Side-chain substitutions in a minibinder against a Bacillales hydrolase

The target is a hydrolase from Bacillales, or possibly one domain of it. The binder is a three-helix minibinder of 85 residues.

Target sequence: MKNDCNKCDKPNKHHEKDSNSCKGCICDQLRRLQVQTEVDVFLSGGNVLEDVVFINLDQNNCCAFFNDPTTEPGSTLIIDCQFIQAIRIEAD

Starting binder sequence: SAEEELAERQAALNQNLEKIEELFAPGKKPSKEEIREATKKVATVRTFITGVRSSASKQFIRDAEARLQRLDTLAKKLKAEADKQ

The two are predicted to dock like this:
Amino acid sequence: MKNDCNKCDKPNKHHEKDSNSCKGCICDQLRRLQVQTEVDVFLSGGNVLEDVVFINLDQNNCCAFFNDPTTEPGSTLIIDCQFIQAIRIEAD
Amino acid sequence: SAEEELAERQAALNQNLEKIEELFAPGKKPSKEEIREATKKVATVRTFITGVRSSASKQFIRDAEARLQRLDTLAKKLKAEADKQ
């Protein structure tokens, strides 16, 4: 259990112009992830989305946008970053 | 910052659009494989547009969509012509 998550329950900060930051370590990591980075996304139930390309995180609604190039002509995946179990970022 | 992230996304979107436009520039004769790669880039750009729609200006989105629609139509035409061989 991470200590940082214990502080996530404090609604002391005003959100007047803030886009309501998405809570969770995965959302934080996606905010820092370089656009067009290829990752594997692990979802509940053991589902893994392999070789998807990170495009954007919408912090207003926590939607993470990935391009899945394994379908033809490719598809857009929209996943709530708060529900992602893990991401795998390949070295190089 | 949110402004820097949006600018990065818009720049990447434009770069992907420019690569497709260069491939299909007048006088170019893209190979079957180049058409396939362009089709993948069209899908990538569609993801970019979808991903920045709430944040980017309406003008940026309209311009990107118009450019993408033209390229998508051309890619499909070229793919269909290549598949007749």
């Amino acid at each position: 259990m991470k200590n940082d998550c214990n502080k996530c329950d404090k609604p002391n900060k005003h959100h007047e112009k803030d886009s309501n930051s998405c809570k969770g370590c995965i959302c934080d990591q996606l905010r820092r992830l370089q656009v067009q980075t290829e990752v594997d996304v692990f979802l509940s139930g053991g589902n893994v989305l392999e070789d998807v390309v990170f495009i954007n995180l919408d912090q207003n609604n926590c939607c993470a946008f990935f391009n899945d190039p394994t379908t033809e002509p490719g598809s857009t995946l929209i996943i709530d970053c708060q529900f992602i179990q893990a991401i795998r970022i390949e070295a190089d | 910052s949110a402004e820097e992230e949006l600018a990065e996304r818009q720049a990447a979107l434009n770069q992907n659009l420019e690569k497709i436009e260069e491939l299909f520039a007048p006088g170019k004769k893209p190979s079957k494989e180049e058409i396939r790669e362009a089709t993948k880039k069209v899908a990538t750009v569609r993801t970019f547009i979808t991903g920045v729609r709430s944040s980017a200006s309406k003008q940026f989105i309209r311009d990107a969509e118009a450019r993408l629609q033209r390229l998508d139509t051309l890619a499909k035409k070229l793919k269909a012509e290549a598949d007749k061989q």

The site lies mostly on the target's strands and adjoining loops. It mixes nonpolar side chains (Val35, Ile55, Phe65, Pro73) with polar ones (Gln36, Asn56, Asp58, Asn67, Thr76). All structures and outcomes here are computed rather than measured, and real binding may differ.

In the starting design, binder helix 1 reaches the site through Arg9 and Asn16. Helix 2 contributes Thr39, Ala43, Thr47, Phe48, Thr50 and Gly51, and the following loop adds Ser54. Each variant is made from the best design so far, called the parent, and compared with it. Every substitution is in the binder.

1. Asn16→His makes predicted binding much weaker. In the parent, this helix 1 asparagine hydrogen bonds to target Gln36; with histidine, the binder cannot be placed reliably. Histidine can also form hydrogen bonds, but its larger ring probably fails to reproduce the geometry of the amide. The starting design remains the parent.

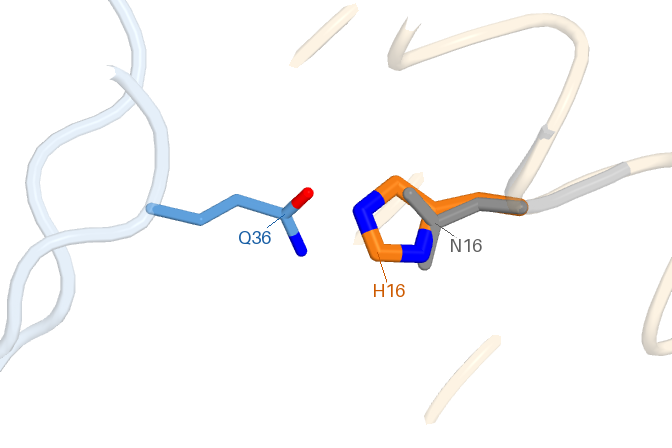
Binder Asn16→His near target Gln36, overlaid on the parent's pose, with the old side chain gray, the new one orange and target residues blue. Each close-up shows one of several predicted models, with close polar atoms joined by dashes; the discussion ignores those that don't recur across predictions.

2. With Arg9→Asn and Gly51→Ala together, the design is far less likely to bind, by the model. Binder Arg9 lies against target Val35 and Asn56 and hydrogen bonds to Asn56 and the Ile55 backbone. The backbone of binder Gly51 also bonds to target Asn56. The variant has no dependable pose. Lost reach at position 9 or crowding at 51 could be responsible, but the pair does not separate them.

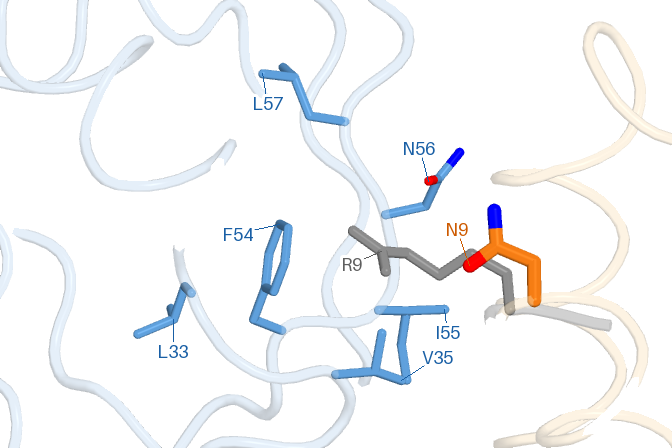
Binder Arg9→Asn, overlaid on the parent's pose, near target Val35, Ile55 and Asn56.

3. Thr39→Leu is predicted to bind more tightly. Threonine rests against target Pro73, whereas leucine only grazes it, so the contacts do not explain the gain. One possibility is a steadier helix 2, since leucine suits a helix better than β-branched threonine. This variant becomes the parent.

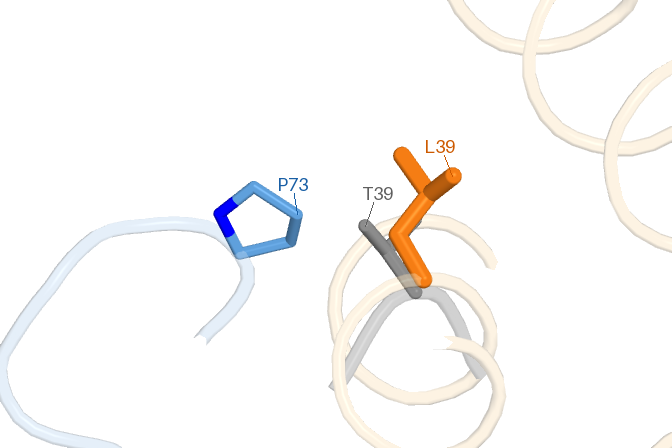
Binder Thr39→Leu beside target Pro73.

4. Glu8→Phe is far inferior by the score. In the current parent, this helix 1 glutamate leans on target Val35. An aromatic ring might seem a natural partner for valine, yet no convincing complex is predicted. The rigid ring may fit poorly where a flexible, charged side chain can turn toward solvent. Glu8 stays.

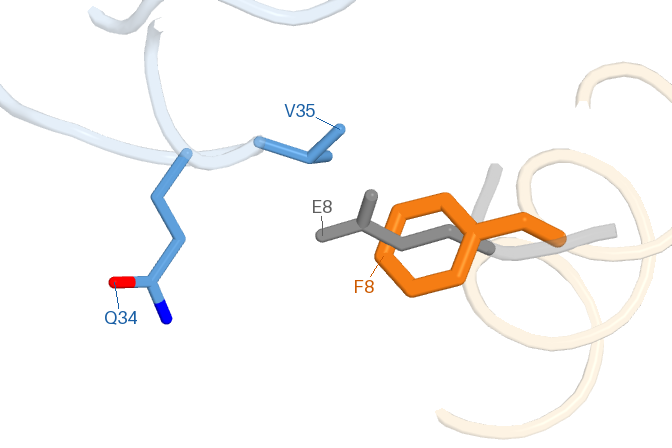
Binder Glu8→Phe with target Gln34 and Val35.

5. Glu5→Met with Thr50→Ile gives stronger predicted binding. On helix 1, either residue at position 5 only brushes target Arg31 and Gln59. On helix 2, Ile50 keeps threonine's contact with target Phe65 and adds one with Thr76. Replacing a hydroxyl with more hydrocarbon plausibly suits this patch, although neither substitution is tested alone and neither can take the credit. Both are carried forward.

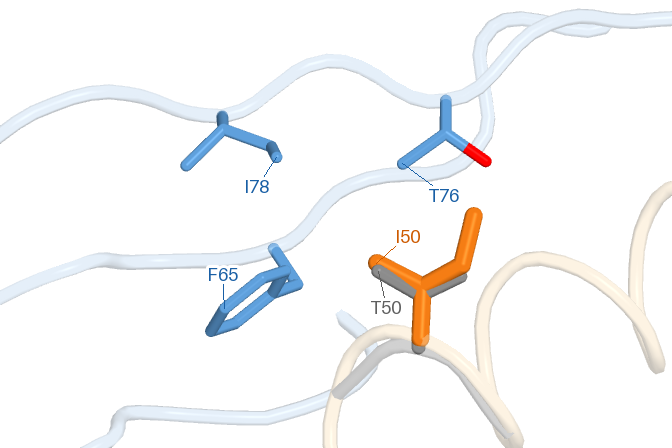
Binder Thr50→Ile with target Phe65, Thr76 and Ile78.

6. Lys84→Ala leaves predicted binding about the same. The position is near the end of helix 3, and neither side chain makes a lasting contact with the target, which is consistent with the lack of effect. The parent keeps Lys84.

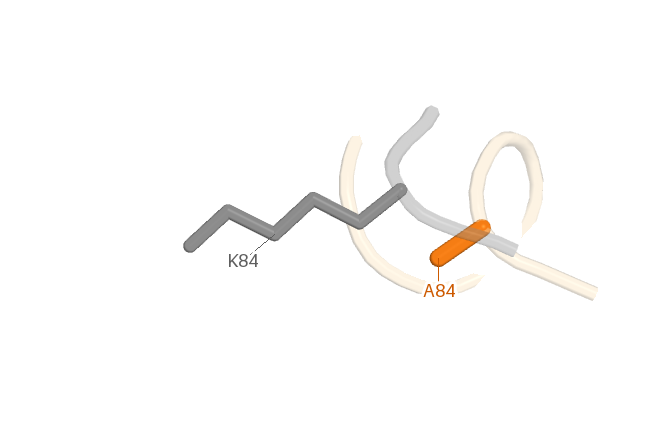
Binder Lys84→Ala, with no target residue near enough to draw.

7. Phe48→Ser is predicted to bind much more weakly. From helix 2, the parent's phenyl ring covers target Val35, Gln36 and Ile55. With serine, the model finds no reliable arrangement of the two chains. A small polar side chain presumably leaves this largely nonpolar surface uncovered, and Phe48 is retained.

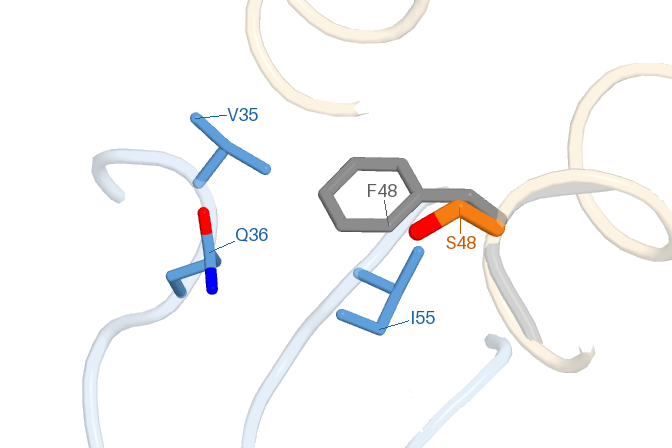
Binder Phe48→Ser, overlaid on the parent's pose, with target Val35, Gln36 and Ile55.

8. Ala43→His makes the design far less likely to bind, by the model. Alanine sits against target Gly74 and bonds through its backbone to Asn67. Histidine contacts target Pro73, Gly74 and Ser75, and hydrogen bonds to Asn67, Thr76 and the backbone of Ser75 and Thr76. Binder Thr44 also gains a bond to target Asn67. However, binder Thr47 loses its bond to that asparagine and its contacts with target Phe65 and Phe66. The ring seems to make its new interactions at the cost of unseating helix 2, so Ala43 stays.

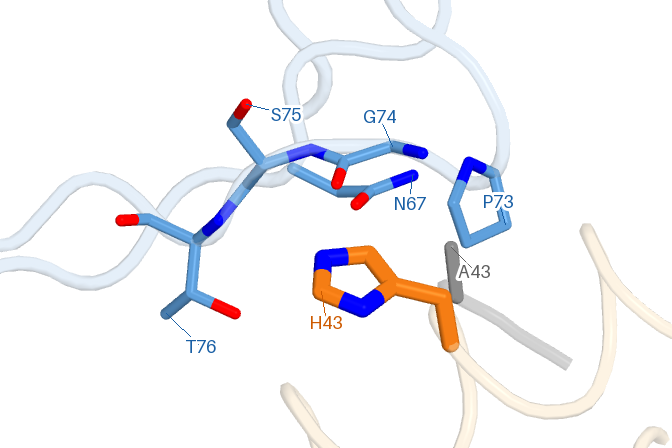
Binder Ala43→His with target Asn67 and Pro73 through Thr76.

9. Thr44→Leu is superior by the score. This helix 2 threonine only skims target Gln36, Ile55 and Asn67. Leucine settles against Asn67, and binder Lys40 gains a contact with target Pro73. The longer side chain probably fills space that threonine leaves open, and it may also favor the helix. This is the new parent.

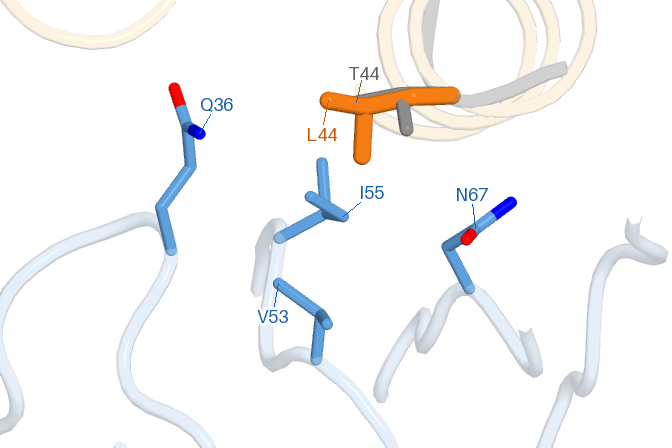
Binder Thr44→Leu with target Gln36, Val53, Ile55 and Asn67.

10. After Leu39→Ala, predicted binding is essentially unchanged. Alanine meets target Pro73 more closely than leucine does, and binder Ala43 now reaches that proline too, while binder Thr47 loses contact with target Phe65. Leucine's bulk therefore seems unnecessary. Since alanine also favors helices, the result fits the explanation offered for variant 3. Leu39 is kept.

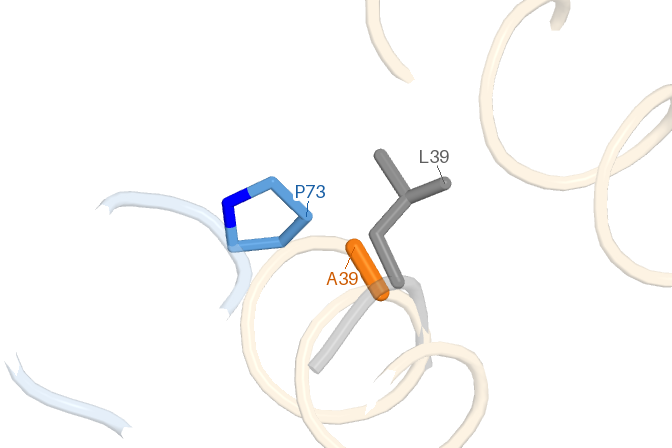
Binder Leu39→Ala beside target Pro73.

11. Arg9→Thr greatly weakens predicted binding. No trustworthy pose remains once the arginine's interactions with target Val35, Ile55 and Asn56 are removed. Threonine is probably too short to span the gap from helix 1. Unlike variant 2, this result can be assigned to position 9 alone.

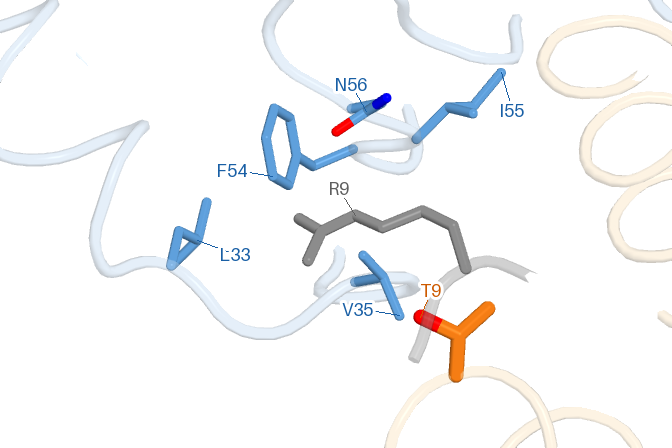
Binder Arg9→Thr near target Val35, Ile55 and Asn56.

12. Leu44→His is predicted to bind more weakly. Histidine preserves leucine's contact with target Asn67, adds one with Val53 and hydrogen bonds to Gln36, so the contacts alone do not account for the decline. Partly burying a polar ring may cost more in lost hydration than the new bond repays. Leu44 stays.

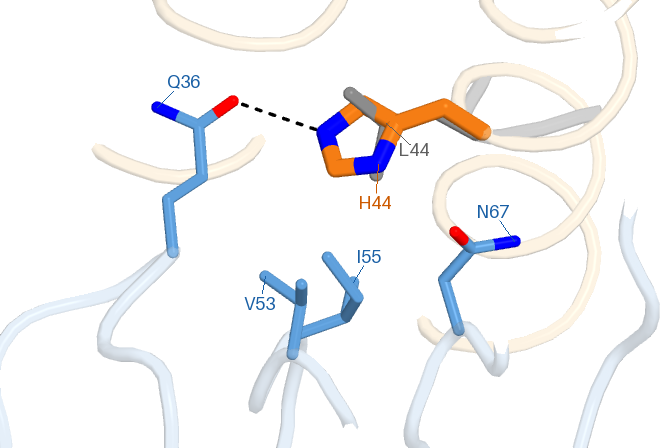
Binder Leu44→His with target Gln36, Val53, Ile55 and Asn67.

13. Combining Leu44→His with Phe48→Met gives a design that is far inferior by the score. The parent's two side chains cover target Asn67, Val35, Gln36 and Ile55, while the variant's placement is uncertain. Histidine alone does less harm, which suggests that flexible methionine is a poor stand-in for the flat ring, at least alongside His44. Neither is adopted.

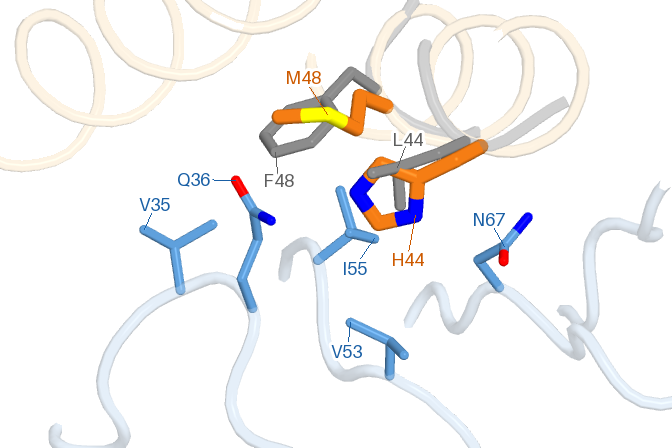
Binder Leu44→His and Phe48→Met, overlaid on the parent's pose, with target Val35, Gln36, Val53, Ile55 and Asn67.

14. Arg9→Phe with Ala43→Thr is much less likely to bind, by the model, and yields no well-defined complex. Phenylalanine cannot supply arginine's hydrogen bonds to target Ile55 and Asn56, and threonine adds a branch where alanine lies close to target Gly74. Either change could contribute. The parent is unchanged.

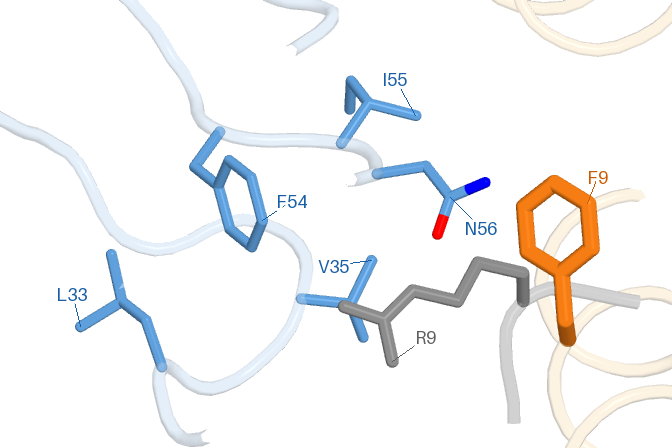
Binder Arg9→Phe, overlaid on the parent's pose, near target Val35, Ile55 and Asn56.

15. Lys40→Glu is about level with the parent by the score. The helix 2 lysine lies against target Pro73, whereas glutamate has no persistent partner. Neither that contact nor the positive charge appears to matter much, so the contact is unlikely to explain the gain in variant 9. Lys40 is retained.

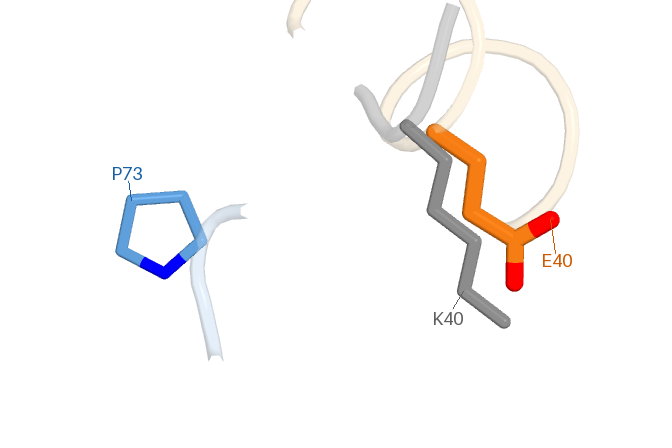
Binder Lys40→Glu beside target Pro73.

16. With Arg9→Met, predicted binding is much weaker. Methionine still lies against target Val35 and Asn56, but the hydrogen bonds to Asn56 and the Ile55 backbone are gone. Binder Thr47 also loses its contacts with target Phe65 and Phe66. Length and nonpolar contact thus seem insufficient without arginine's hydrogen-bonding guanidinium group. Arg9 stays.

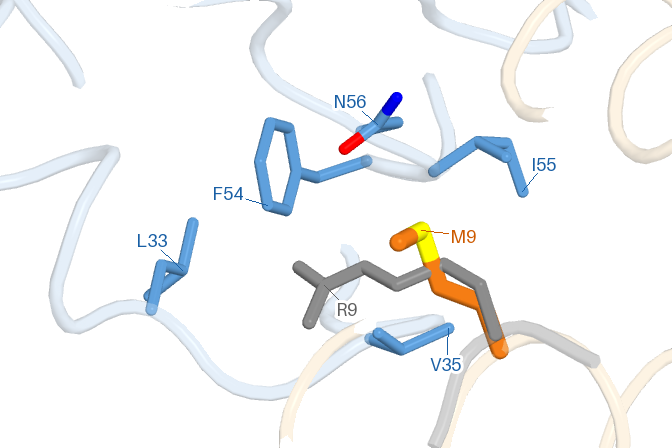
Binder Arg9→Met near target Val35, Ile55 and Asn56.

17. Ala12→Leu is predicted to bind about as tightly as the parent. This helix 1 alanine has only a glancing contact with target Gln36. Leucine reaches target Val35, and binder Glu8 regains contact with the same valine. The added packing brings no clear benefit, for reasons the contacts do not reveal, and Ala12 is kept.

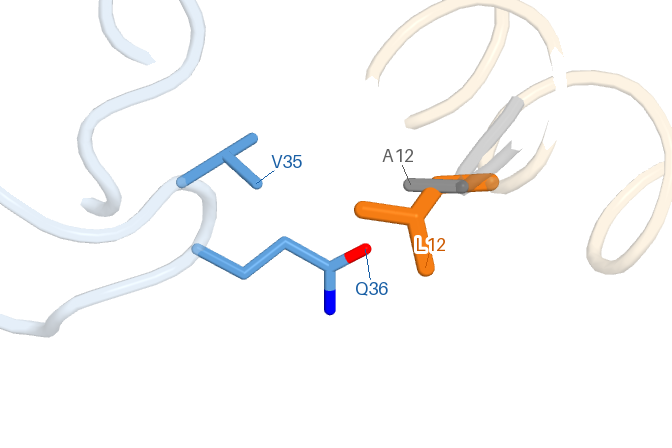
Binder Ala12→Leu with target Val35 and Gln36.

18. Phe48→Leu weakens predicted binding. Leucine holds on to target Ile55 but no longer covers Val35 or Gln36, and binder Thr47 loses contact with target Phe65. The penalty is smaller than with serine, suggesting that a nonpolar side chain does part of the job and the ring's breadth does the rest. Phe48 remains.

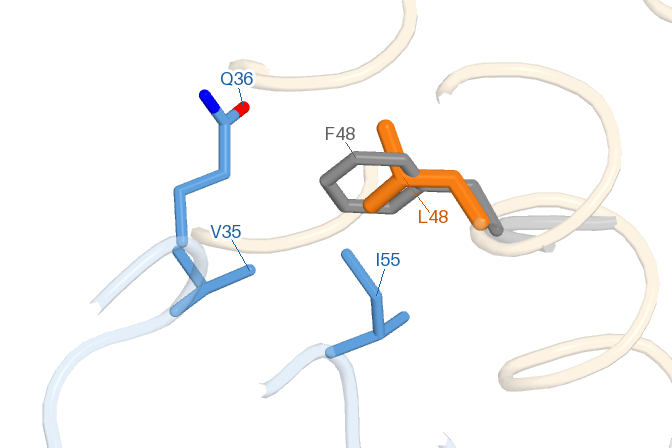
Binder Phe48→Leu with target Val35, Gln36 and Ile55.

19. Phe48→Asp with Ile50→Phe is predicted to bind far more weakly, and the model cannot settle on a pose. Aspartate would put a charge where the parent's ring covers target Val35 and Ile55. The new phenylalanine might crowd target Phe65 and Thr76, where isoleucine fits. Earlier variants make position 48 a plausible cause, but the effect at 50 is unresolved. Neither is carried forward.

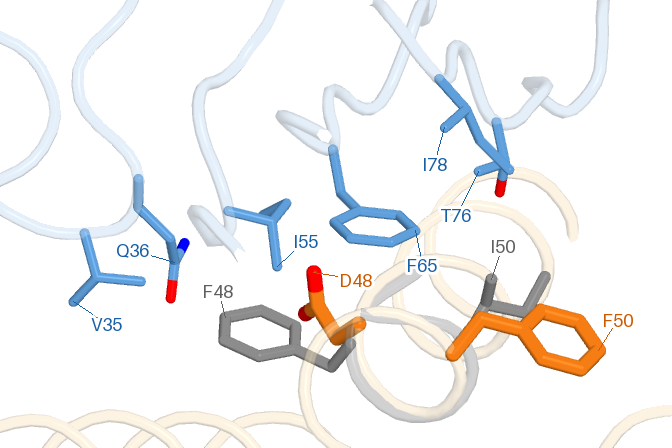
Binder Phe48→Asp and Ile50→Phe, overlaid on the parent's pose, near target Val35, Ile55, Phe65 and Thr76.

The best design of the series is variant 9, which carries Glu5→Met, Thr39→Leu, Thr44→Leu and Thr50→Ile. Its predicted binding is far stronger than that of the starting design, and its interface is modelled with confidence.

Final binder sequence: SAEEMLAERQAALNQNLEKIEELFAPGKKPSKEEIREALKKVALVRTFIIGVRSSASKQFIRDAEARLQRLDTLAKKLKAEADKQ

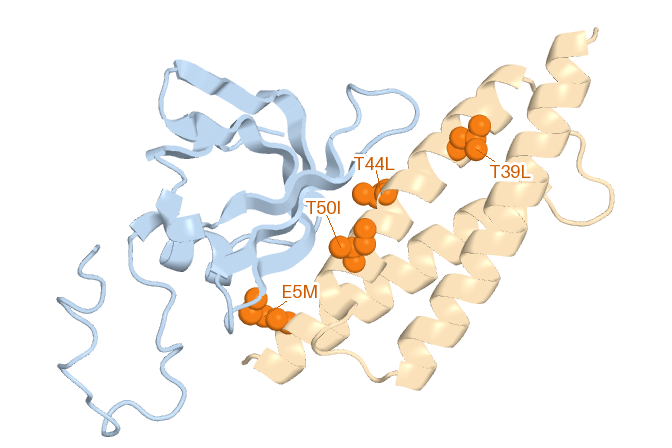
The final complex, with the target pale blue, the binder pale orange and the side chains that differ from the start as orange spheres.

Against this target, the predictions favor three particular binder side chains. Arg9 combines reach with hydrogen bonds to target Asn56 and the Ile55 backbone. Asn16 offers a compact amide to target Gln36. Phe48 spreads a broad aromatic face over target Val35, Gln36 and Ile55.

They also favor a closely seated helix 2. Small Ala43 appears to let binder Thr47 lie against target Ile55, Phe65 and Phe66 while bonding to Asn67 and Thr76. Leucine is preferred over threonine or histidine at binder position 44, and either leucine or alanine serves at 39. Ile50 and Met5 are supported only as a pair. The final model also has hydrogen bonds from the binder's Gly51 backbone to target Asn56 and from binder Ser54 to target Asp58, plus a salt bridge between binder Arg36 and target Glu72. These three binder residues, like Thr47, are not varied on their own.

The substitutions tried at binder positions 12, 40 and 84 make little difference. The predictions disfavor removing the hydrogen-bonding tip at 9, using a smaller or polar side chain at 48, and introducing phenylalanine at 8 or histidine at 16, 43 or 44, even where the new residue adds contacts of its own.